The target was a spore coat protein from Bacillales, with the sequence: MLLPSTDTGLLTSHLEAHDGLISTVKMHLKEVENPFLHHLLSVKLKTMQSHVSVMLEMIDPDKNDFSEVPPLEELSNSTSSEEKKQKAATEMEIHLALQAKATTQSMAMDNFISALKMKNPEVKTAHVEMALQQMQLLKEVTTFLKENEAEVTPFSNPDEQRKVLEHFRHMRRE

The starting nanobody, numbered sequentially rather than by an antibody scheme, was: QVQLVESGGGLVQPGRSLRLSCAASGYRIRDSLVAWYRQAPGKQRELVASILVFGSTAYADSVKGRFTISRDNGKNTVYLQMNSLKPEDTAVYYCNVLSGSYWGQGTQVTVSS

A model of the two together, with the target as the first chain:
């Protein structure tokens, strides 16, 4: 089936980004010895490959339909691991995780932005689903970073929160 | 403070099953990266299975298809179901959370005729 030109252009941009990032994650996996980071990057790789498979079906003019984005649980429920020994995360592995956080955030934002611009309703819905999967991966990467003391989350204080609450509370009143 | 208690090990014949438990206190395992490791005499500690926060699992090739890692968030406990046990599965099994920061005391599994 033919797509609106807008949708084809956005799919091309996403496919180009995936081409580079899949290559990069494959290379990083060869160097990662920390078992949790290896597991996490393997799931990220499988997720990106799943999204590419769906996007290639979307852009094929000789197909009348494309597969739904597979649930993340189906992609990740039995990932083979070659980890042979326990290791604490190295400084290099922390930096790789920070890069994975940044690329996962960017891909989620790009998928949501594209979904708002896309004209084909099924292509739009699929990109929302892809974005939500990227958000699940982002939670995993953030958890890894927190557990390795590489994530800082300062909190506001109650007075600051109360001031905001009281300023906008009027919107609930009639 | 975080405490981990492994249990469920023992002496079993080849082909039998065991279920290991890792009960955590002072920490919520539902929001953790969790793994089972094992160490046989004279060998380095090796990864057996891991589970991510959203439930993705990974296994060492030597146990794939026989072992299953799972989590019960209500009991704050992680399990390792070990089926079709072989003599080479003989080891002390350890639970690990927080990306290697906390370890349990270990539970011995011995598979012997």
């Amino acid at each position: 089936m033919l797509l609106p030109s807008t949708d084809t252009g956005l799919l091309t941009s996403h496919l180009e980004a995936h081409d580079g990032l899949i290559s990069t994650v494959k290379m990083h996996l060869k160097e990662v010895e920390n078992p949790f980071l290896h597991h996490l990057l393997s799931v990220k790789l499988k997720t990106m490959q799943s999204h590419v498979s769906v996007m290639l079906e979307m852009i094929d003019p000789d197909k009348n339909d494309f597969s739904e984005v597979p649930p993340l649980e189906e992609l990740s429920n039995s990932t083979s691991s070659e980890e042979k020994k326990q290791k604490a995360a190295t400084e290099m592995e922390i930096h790789l995780a920070l890069q994975a956080k940044a690329t996962t955030q960017s891909m989620a934002m790009d998928n949501f932005i594209s979904a708002l611009k896309m004209k084909n309703p099924e292509v739009k819905t699929a990109h929302v689903e892809m974005a939500l999967q990227q958000m699940q991966l982002l939670k995993e990467v953030t958890t890894f970073l927190k557990e390795n003391e590489a994530e800082v989350t300062p909190f506001s204080n109650p007075d600051e929160q109360r001031k905001v609450l009281e300023h906008f509370r009027h919107m609930r009143r009639e | 403070q975080v405490q981990l208690v492994e249990s469920g090990g023992g002496l079993v014949q080849p082909g039998r099953s065991l279920r290991l438990s890792c009960a955590a206190s002072g920490y919520r395992i539902r929001d953790s990266l969790v793994a089972w490791y094992r160490q046989a005499p004279g060998k380095q500690r090796e990864l057996v299975a891991s589970i991510l926060v959203f439930g993705s699992t990974a296994y060492a090739d030597s146990v794939k298809g026989r072992f299953t890692i799972s989590r019960d968030n209500g009991k704050n406990t992680v399990y390792l179901q070990m089926n079709s046990l072989k003599p080479e599965d003989t080891a002390v099994y350890y639970c690990n959370v927080l990306s290697g920061s906390y370890w349990g005391q270990g539970t011995q599994v011995t598979v012997s005729s």

All structures and effects on binding were predicted by computation, and none was measured.

The first round, S32Y/G100I/S101G, was predicted to bind more weakly than the starting design, which remained the template. In CDR1, Ser32 had hydrogen-bonded to the target's Glu147, while Gly100 and Ser101 in CDR3 made little or no contact. A bulky tyrosine may have disrupted that bond, but the variant could not be placed reliably.

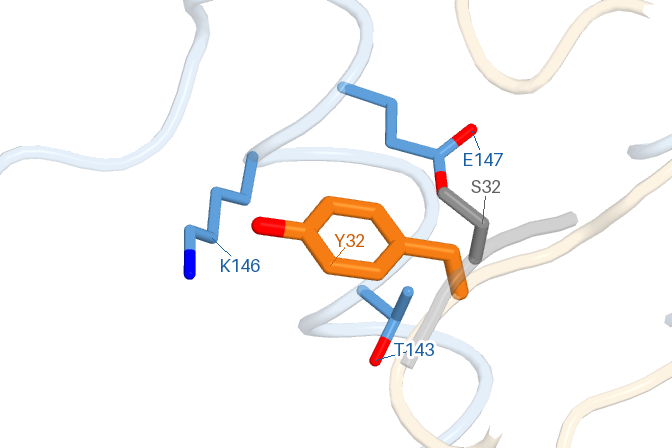
S32Y is shown near target Thr143, Lys146 and Glu147, with the old side chain gray, the new one orange and target residues blue. Only one of the repeated predictions is pictured each time, with dashes for its possible hydrogen bonds; only those that persist from model to model count as bonds in the text.

D31N/T57E/L98W was expected to reduce affinity sharply and was dropped. Thr57 in CDR2 had hydrogen-bonded to the backbone of target Ser76, Asn77 and Thr79, and Leu98 in CDR3 had rested against target Glu147. With no trustworthy model of the complex, the new charge and the added bulk were both suspects.

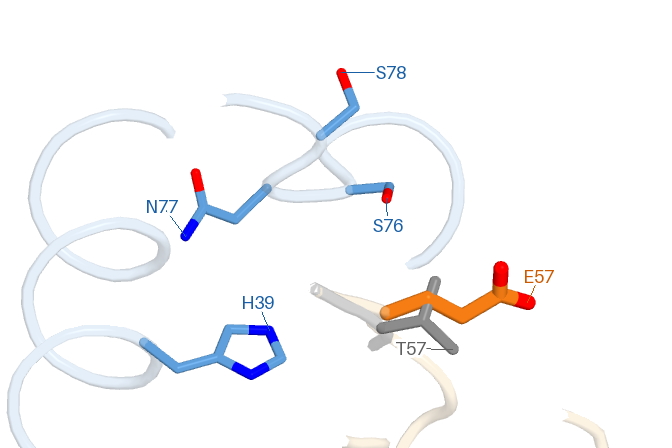
T57E is shown with target His39, Ser76, Asn77 and Ser78.

Three CDR2 substitutions, L52E/F54Y/Y59S, underperformed the template in silico. The binder's Leu52 and Phe54 had both lain against target Glu140, so a glutamate at 52 plausibly brought like charges together. The variant's position was too uncertain to confirm this.

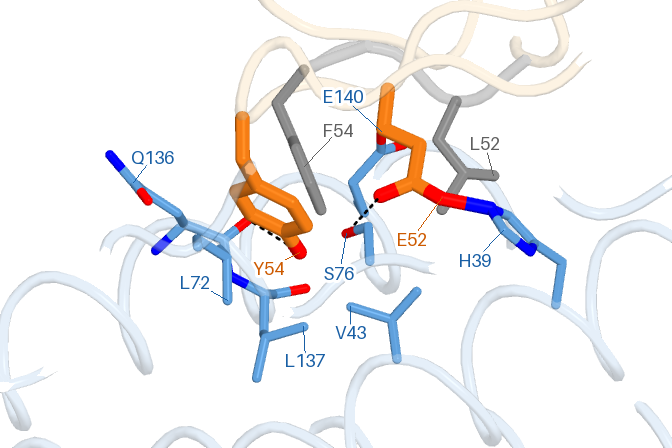
F54Y and L52E appear among target His39, Leu72 and Glu140.

Round four, D31E/T57A/L98G, was predicted to bind much more tightly and became the template. The binder's Glu31 stayed peripheral, Ala57 made a main-chain hydrogen bond with target Asn77, and Gly98 only grazed Glu147. The gains appeared elsewhere: binder Leu52 reached target Leu40, the Ser56 backbone bonded to target His39, and Ser99 settled against target Phe36. Smaller side chains at 57 and 98 may have let the loops seat better, though no substitution was tested alone.

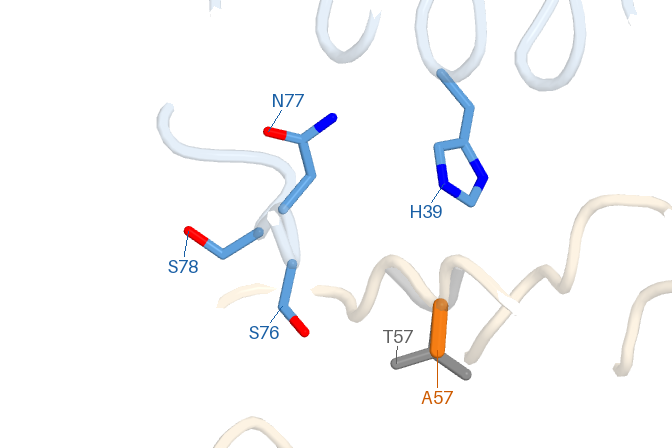
T57A is drawn beside target His39 and Ser76 to Ser78.

E31D/L33G/L52F/F54L was computed to be strongly unfavorable. Leu33 in CDR1 had covered target Phe36, Thr143 and Phe144, a largely nonpolar patch that glycine has no side chain to fill. Reshaping the binder's Leu52 and Phe54 could also have spoiled the fit around target Glu140, but no dependable structure emerged.

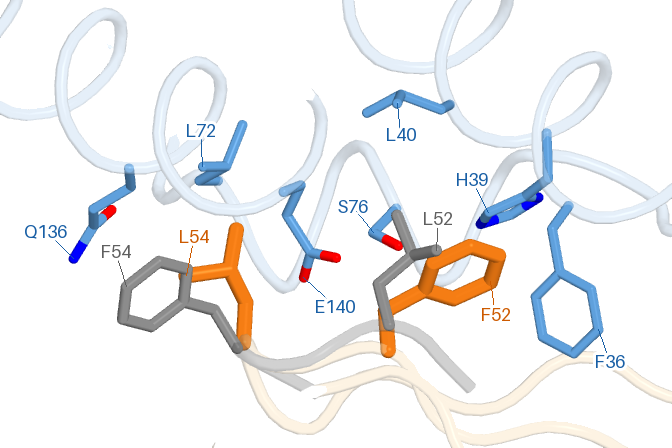
F54L and L52F are shown with target His39, Leu40, Gln136 and Glu140.

Next came S32G/L33Q/V34S/S56G, which was expected to hurt badly. The binder's Gln33 still met target Phe36 but lost the leucine's contacts with Thr143 and Phe144 and its backbone bond to Glu147. The two glycines gave up hydrogen bonds to target Glu147 and His39. A polar amide probably suited the aromatic patch poorly, and new packing elsewhere did not compensate.

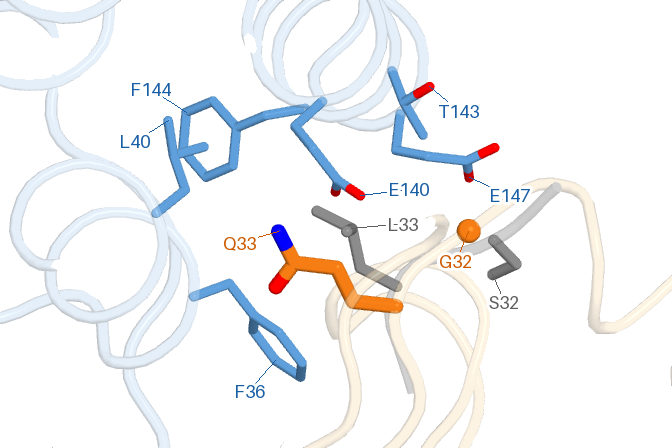
L33Q and S32G appear beside target Phe36, Thr143, Phe144 and Glu147.

With L33G/G55V/S101Q, binding was predicted to be far weaker. The binder's Gly55 and Ser101 had contributed little direct contact, so stripping Leu33 from the target's two phenylalanines was the simplest explanation, although the variant found no well-defined placement.

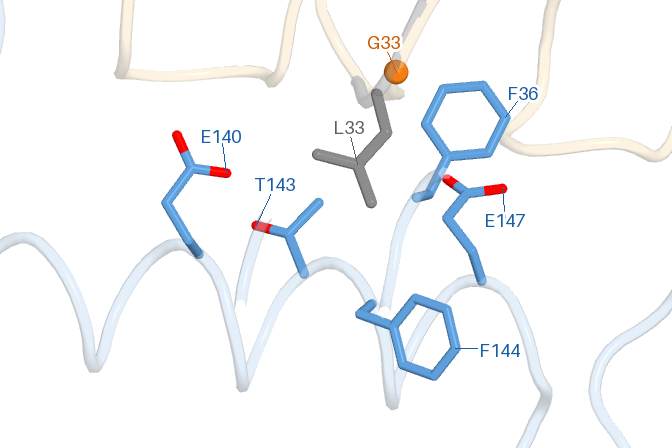
L33G is shown against target Phe36, Thr143 and Phe144.

In round eight, V34S/A57V/G100L outperformed the template in silico and replaced it. Where Gly100 in CDR3 had only brushed target Phe36, leucine packed against that ring and against Lys87 and Ala88 in a target loop. This added burial may have outweighed the loss of the main-chain bond between binder position 57 and target Asn77. The binder's Ser34 was as marginal as the valine had been.

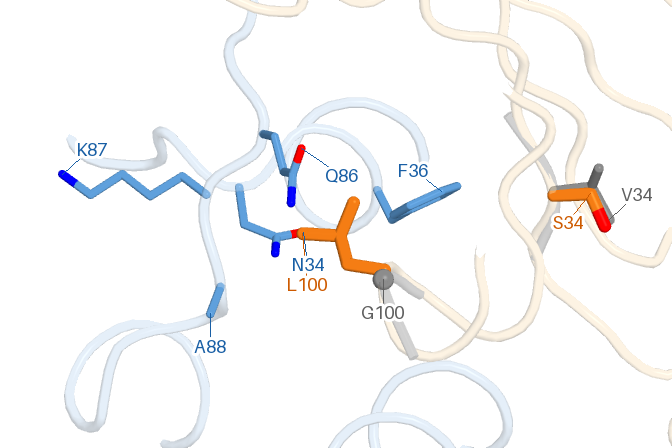
G100L and V34S are drawn with target Phe36, Gln86, Lys87 and Ala88.

V53P/F54L/V57A was expected to reduce affinity and was set aside. Proline has no amide hydrogen, and binder position 53 lost its backbone bond to target Glu140, along with packing on Lys139. Leu54 kept its own bond to Glu140 and met target Gln136, but no longer reached Val43 and Leu72. Either loss could have accounted for the result.

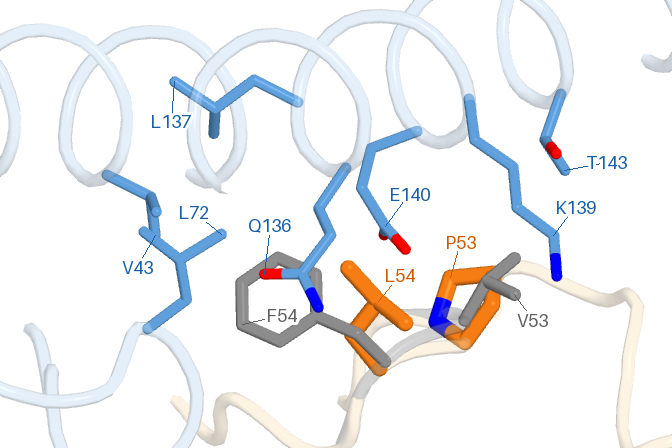
F54L and V53P appear among target Val43, Leu72, Lys139 and Glu140.

The tenth round, L33G/F54L/G55V, was computed to be highly unfavorable. The binder's Gly33 retained only a glancing contact with target Phe36, having lost Thr143, Phe144 and the backbone bond to Glu147. Leu54 again fell short of target Val43 and Leu72, and Val55 hardly engaged Glu73. Two hydrophobic anchors seemed to have weakened at once.

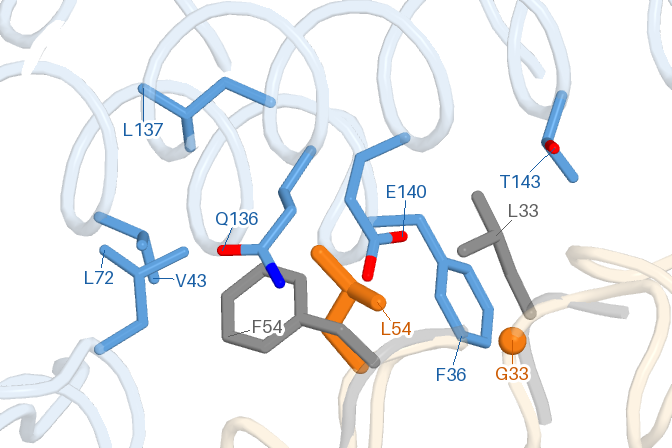
F54L and L33G are shown with target Phe36, Val43, Leu72 and Thr143.

R28T/S56G/V57A/S101Q was expected to enhance affinity and was carried forward. In CDR3, Gln101 kept the serine's hydrogen bond to the backbone of target Glu147, and its longer side chain also packed against that residue. Gly56 surrendered a bond to target His39, but binder Ala57, Tyr59 and Asp61 gained bonds to target Ser76, Ser81 and Ser80, respectively. A slimmer CDR2 perhaps lay more comfortably along this serine-rich stretch. The binder's Thr28 made no lasting contact.

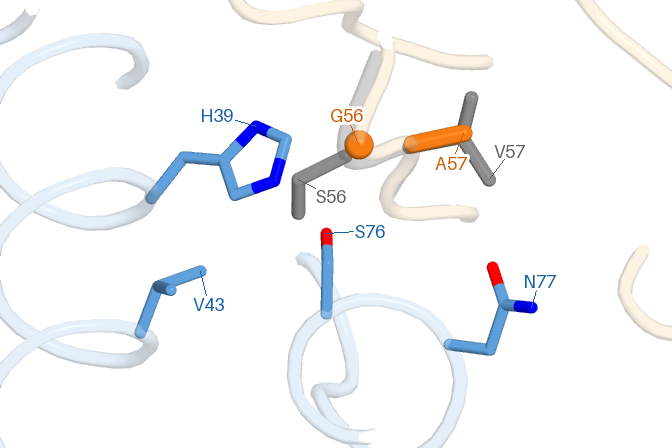
V57A and S56G are drawn near target His39, Ser76 and Asn77.

Against this template, F54N/L100F/Q101R was predicted to bind more weakly. The binder's Asn54 hydrogen-bonded to target Ser76 and held on to Glu140, but abandoned the ring's contacts with Val43, Leu72, Glu73 and Gln136. Binder Ser50 also lost its bond to target His39. Phe100 and Arg101 both extended CDR3's contacts, which pointed to position 54 as the likelier cost without proving it.

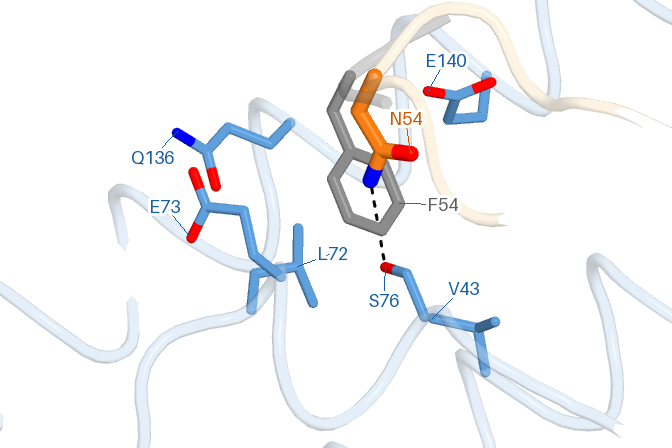
F54N is shown among target Val43, Leu72, Ser76 and Glu140.

S34H/S50R/F54W/A58S underperformed by a wide margin in silico. The binder's small Ser50 had fitted against target Phe36 and bonded to His39, while Phe54 already had close neighbors. Arginine or tryptophan may have overcrowded these sites, but the prediction gave no reliable geometry to inspect.

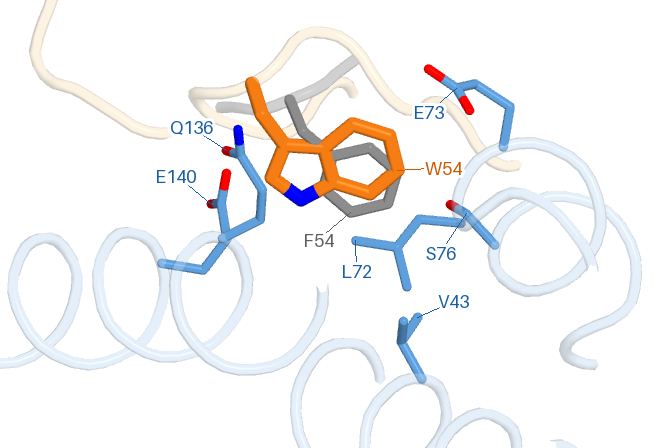
F54W appears with target Val43, Leu72, Glu73, Gln136 and Glu140.

Round fourteen, F54L/L100G/Q101N, was expected to hurt considerably. The binder's Gly100 lost the leucine's hold on target Phe36, Gln86 and Lys87. Leu54 reached target Leu72 this time but missed Val43, Glu73 and Gln136, and Asn101 kept its hydrogen bond to target Glu147 without the packing. New backbone bonds from binder Ala57 apparently could not offset so much lost side-chain contact.

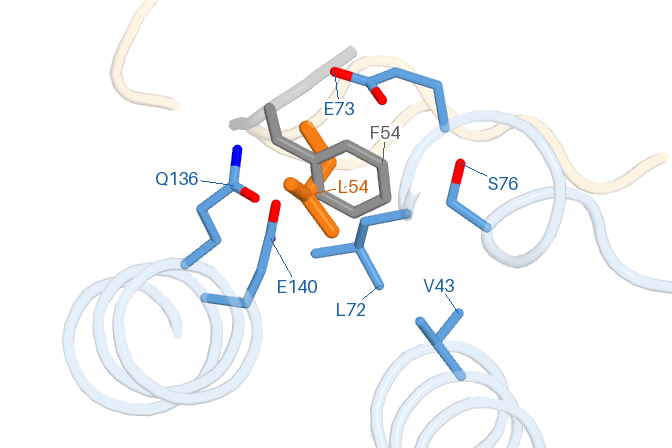
F54L is drawn beside target Val43, Leu72, Ser76 and Glu140.

S32R/L33P/L52E/A58F was computed to be very unfavorable, and the template stood. Proline at binder position 33 could have disturbed both the packing and the backbone bond to target Glu147, while Glu52 put a charge where leucine had met target His39 and Leu40. These remained inferences, since the variant's binding mode was unresolved.

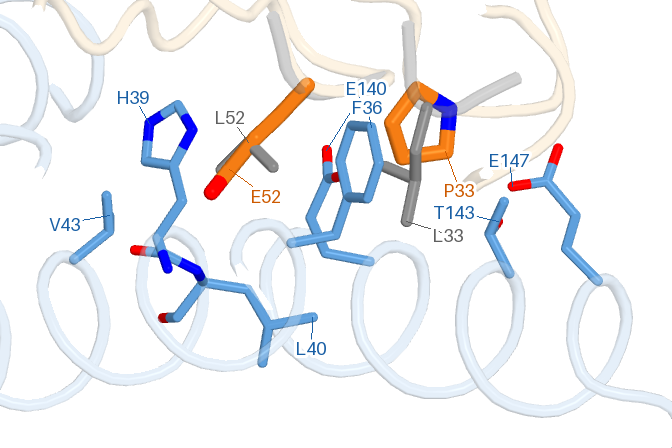
L33P and L52E, with the variant laid onto the template's pose, are shown near target Phe36, His39, Leu40, Glu140 and Glu147.

The best design was the one from round eleven, predicted to bind far more tightly than the start. It carried R28T/D31E/V34S/S56G/T57A/L98G/G100L/S101Q, and its interface was modelled with confidence.

Its sequence was: QVQLVESGGGLVQPGRSLRLSCAASGYTIRESLSAWYRQAPGKQRELVASILVFGGAAYADSVKGRFTISRDNGKNTVYLQMNSLKPEDTAVYYCNVGSLQYWGQGTQVTVSS

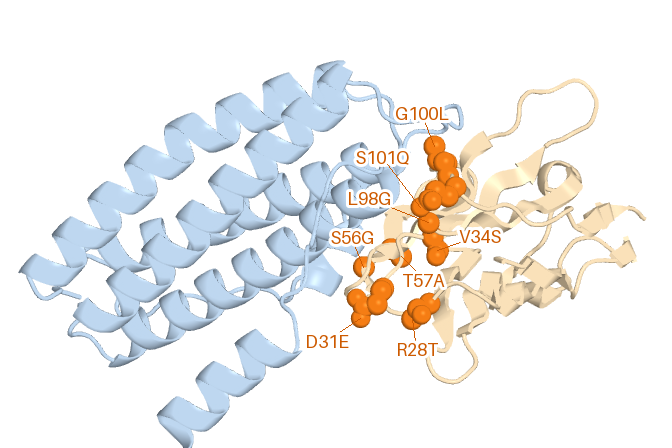
The final complex is shown with the target pale blue, the binder pale orange and the side chains that differ from the start as orange spheres.

Because substitutions always came in groups, the preferences of single positions were inferred. The predictions favored hydrophobic side chains of well-matched size: binder Leu33 on target Phe36, Thr143 and Phe144, Leu52 on target His39 and Leu40, Phe54 reaching target Val43 and Leu72, and Leu100 spanning target Phe36 and the loop at Gln86 and Lys87. They also favored hydrogen bonds to two target glutamates, with Glu140 held by the backbone of binder Val53 and Phe54, and Glu147 by the Leu33 backbone, Ser99 and Gln101.

Around these anchors, the favored design had small residues at 50, 56, 57, 58 and 98, and its framework residues Tyr37, Arg45 and Trp103 rested on target Gln86. The predictions went against every variant that replaced binder Leu33, Leu52 or Phe54, even with another aromatic at 54, and against those with proline at 33 or 53, glutamate at 52 or 57, or much larger side chains at 50, 58 or 98.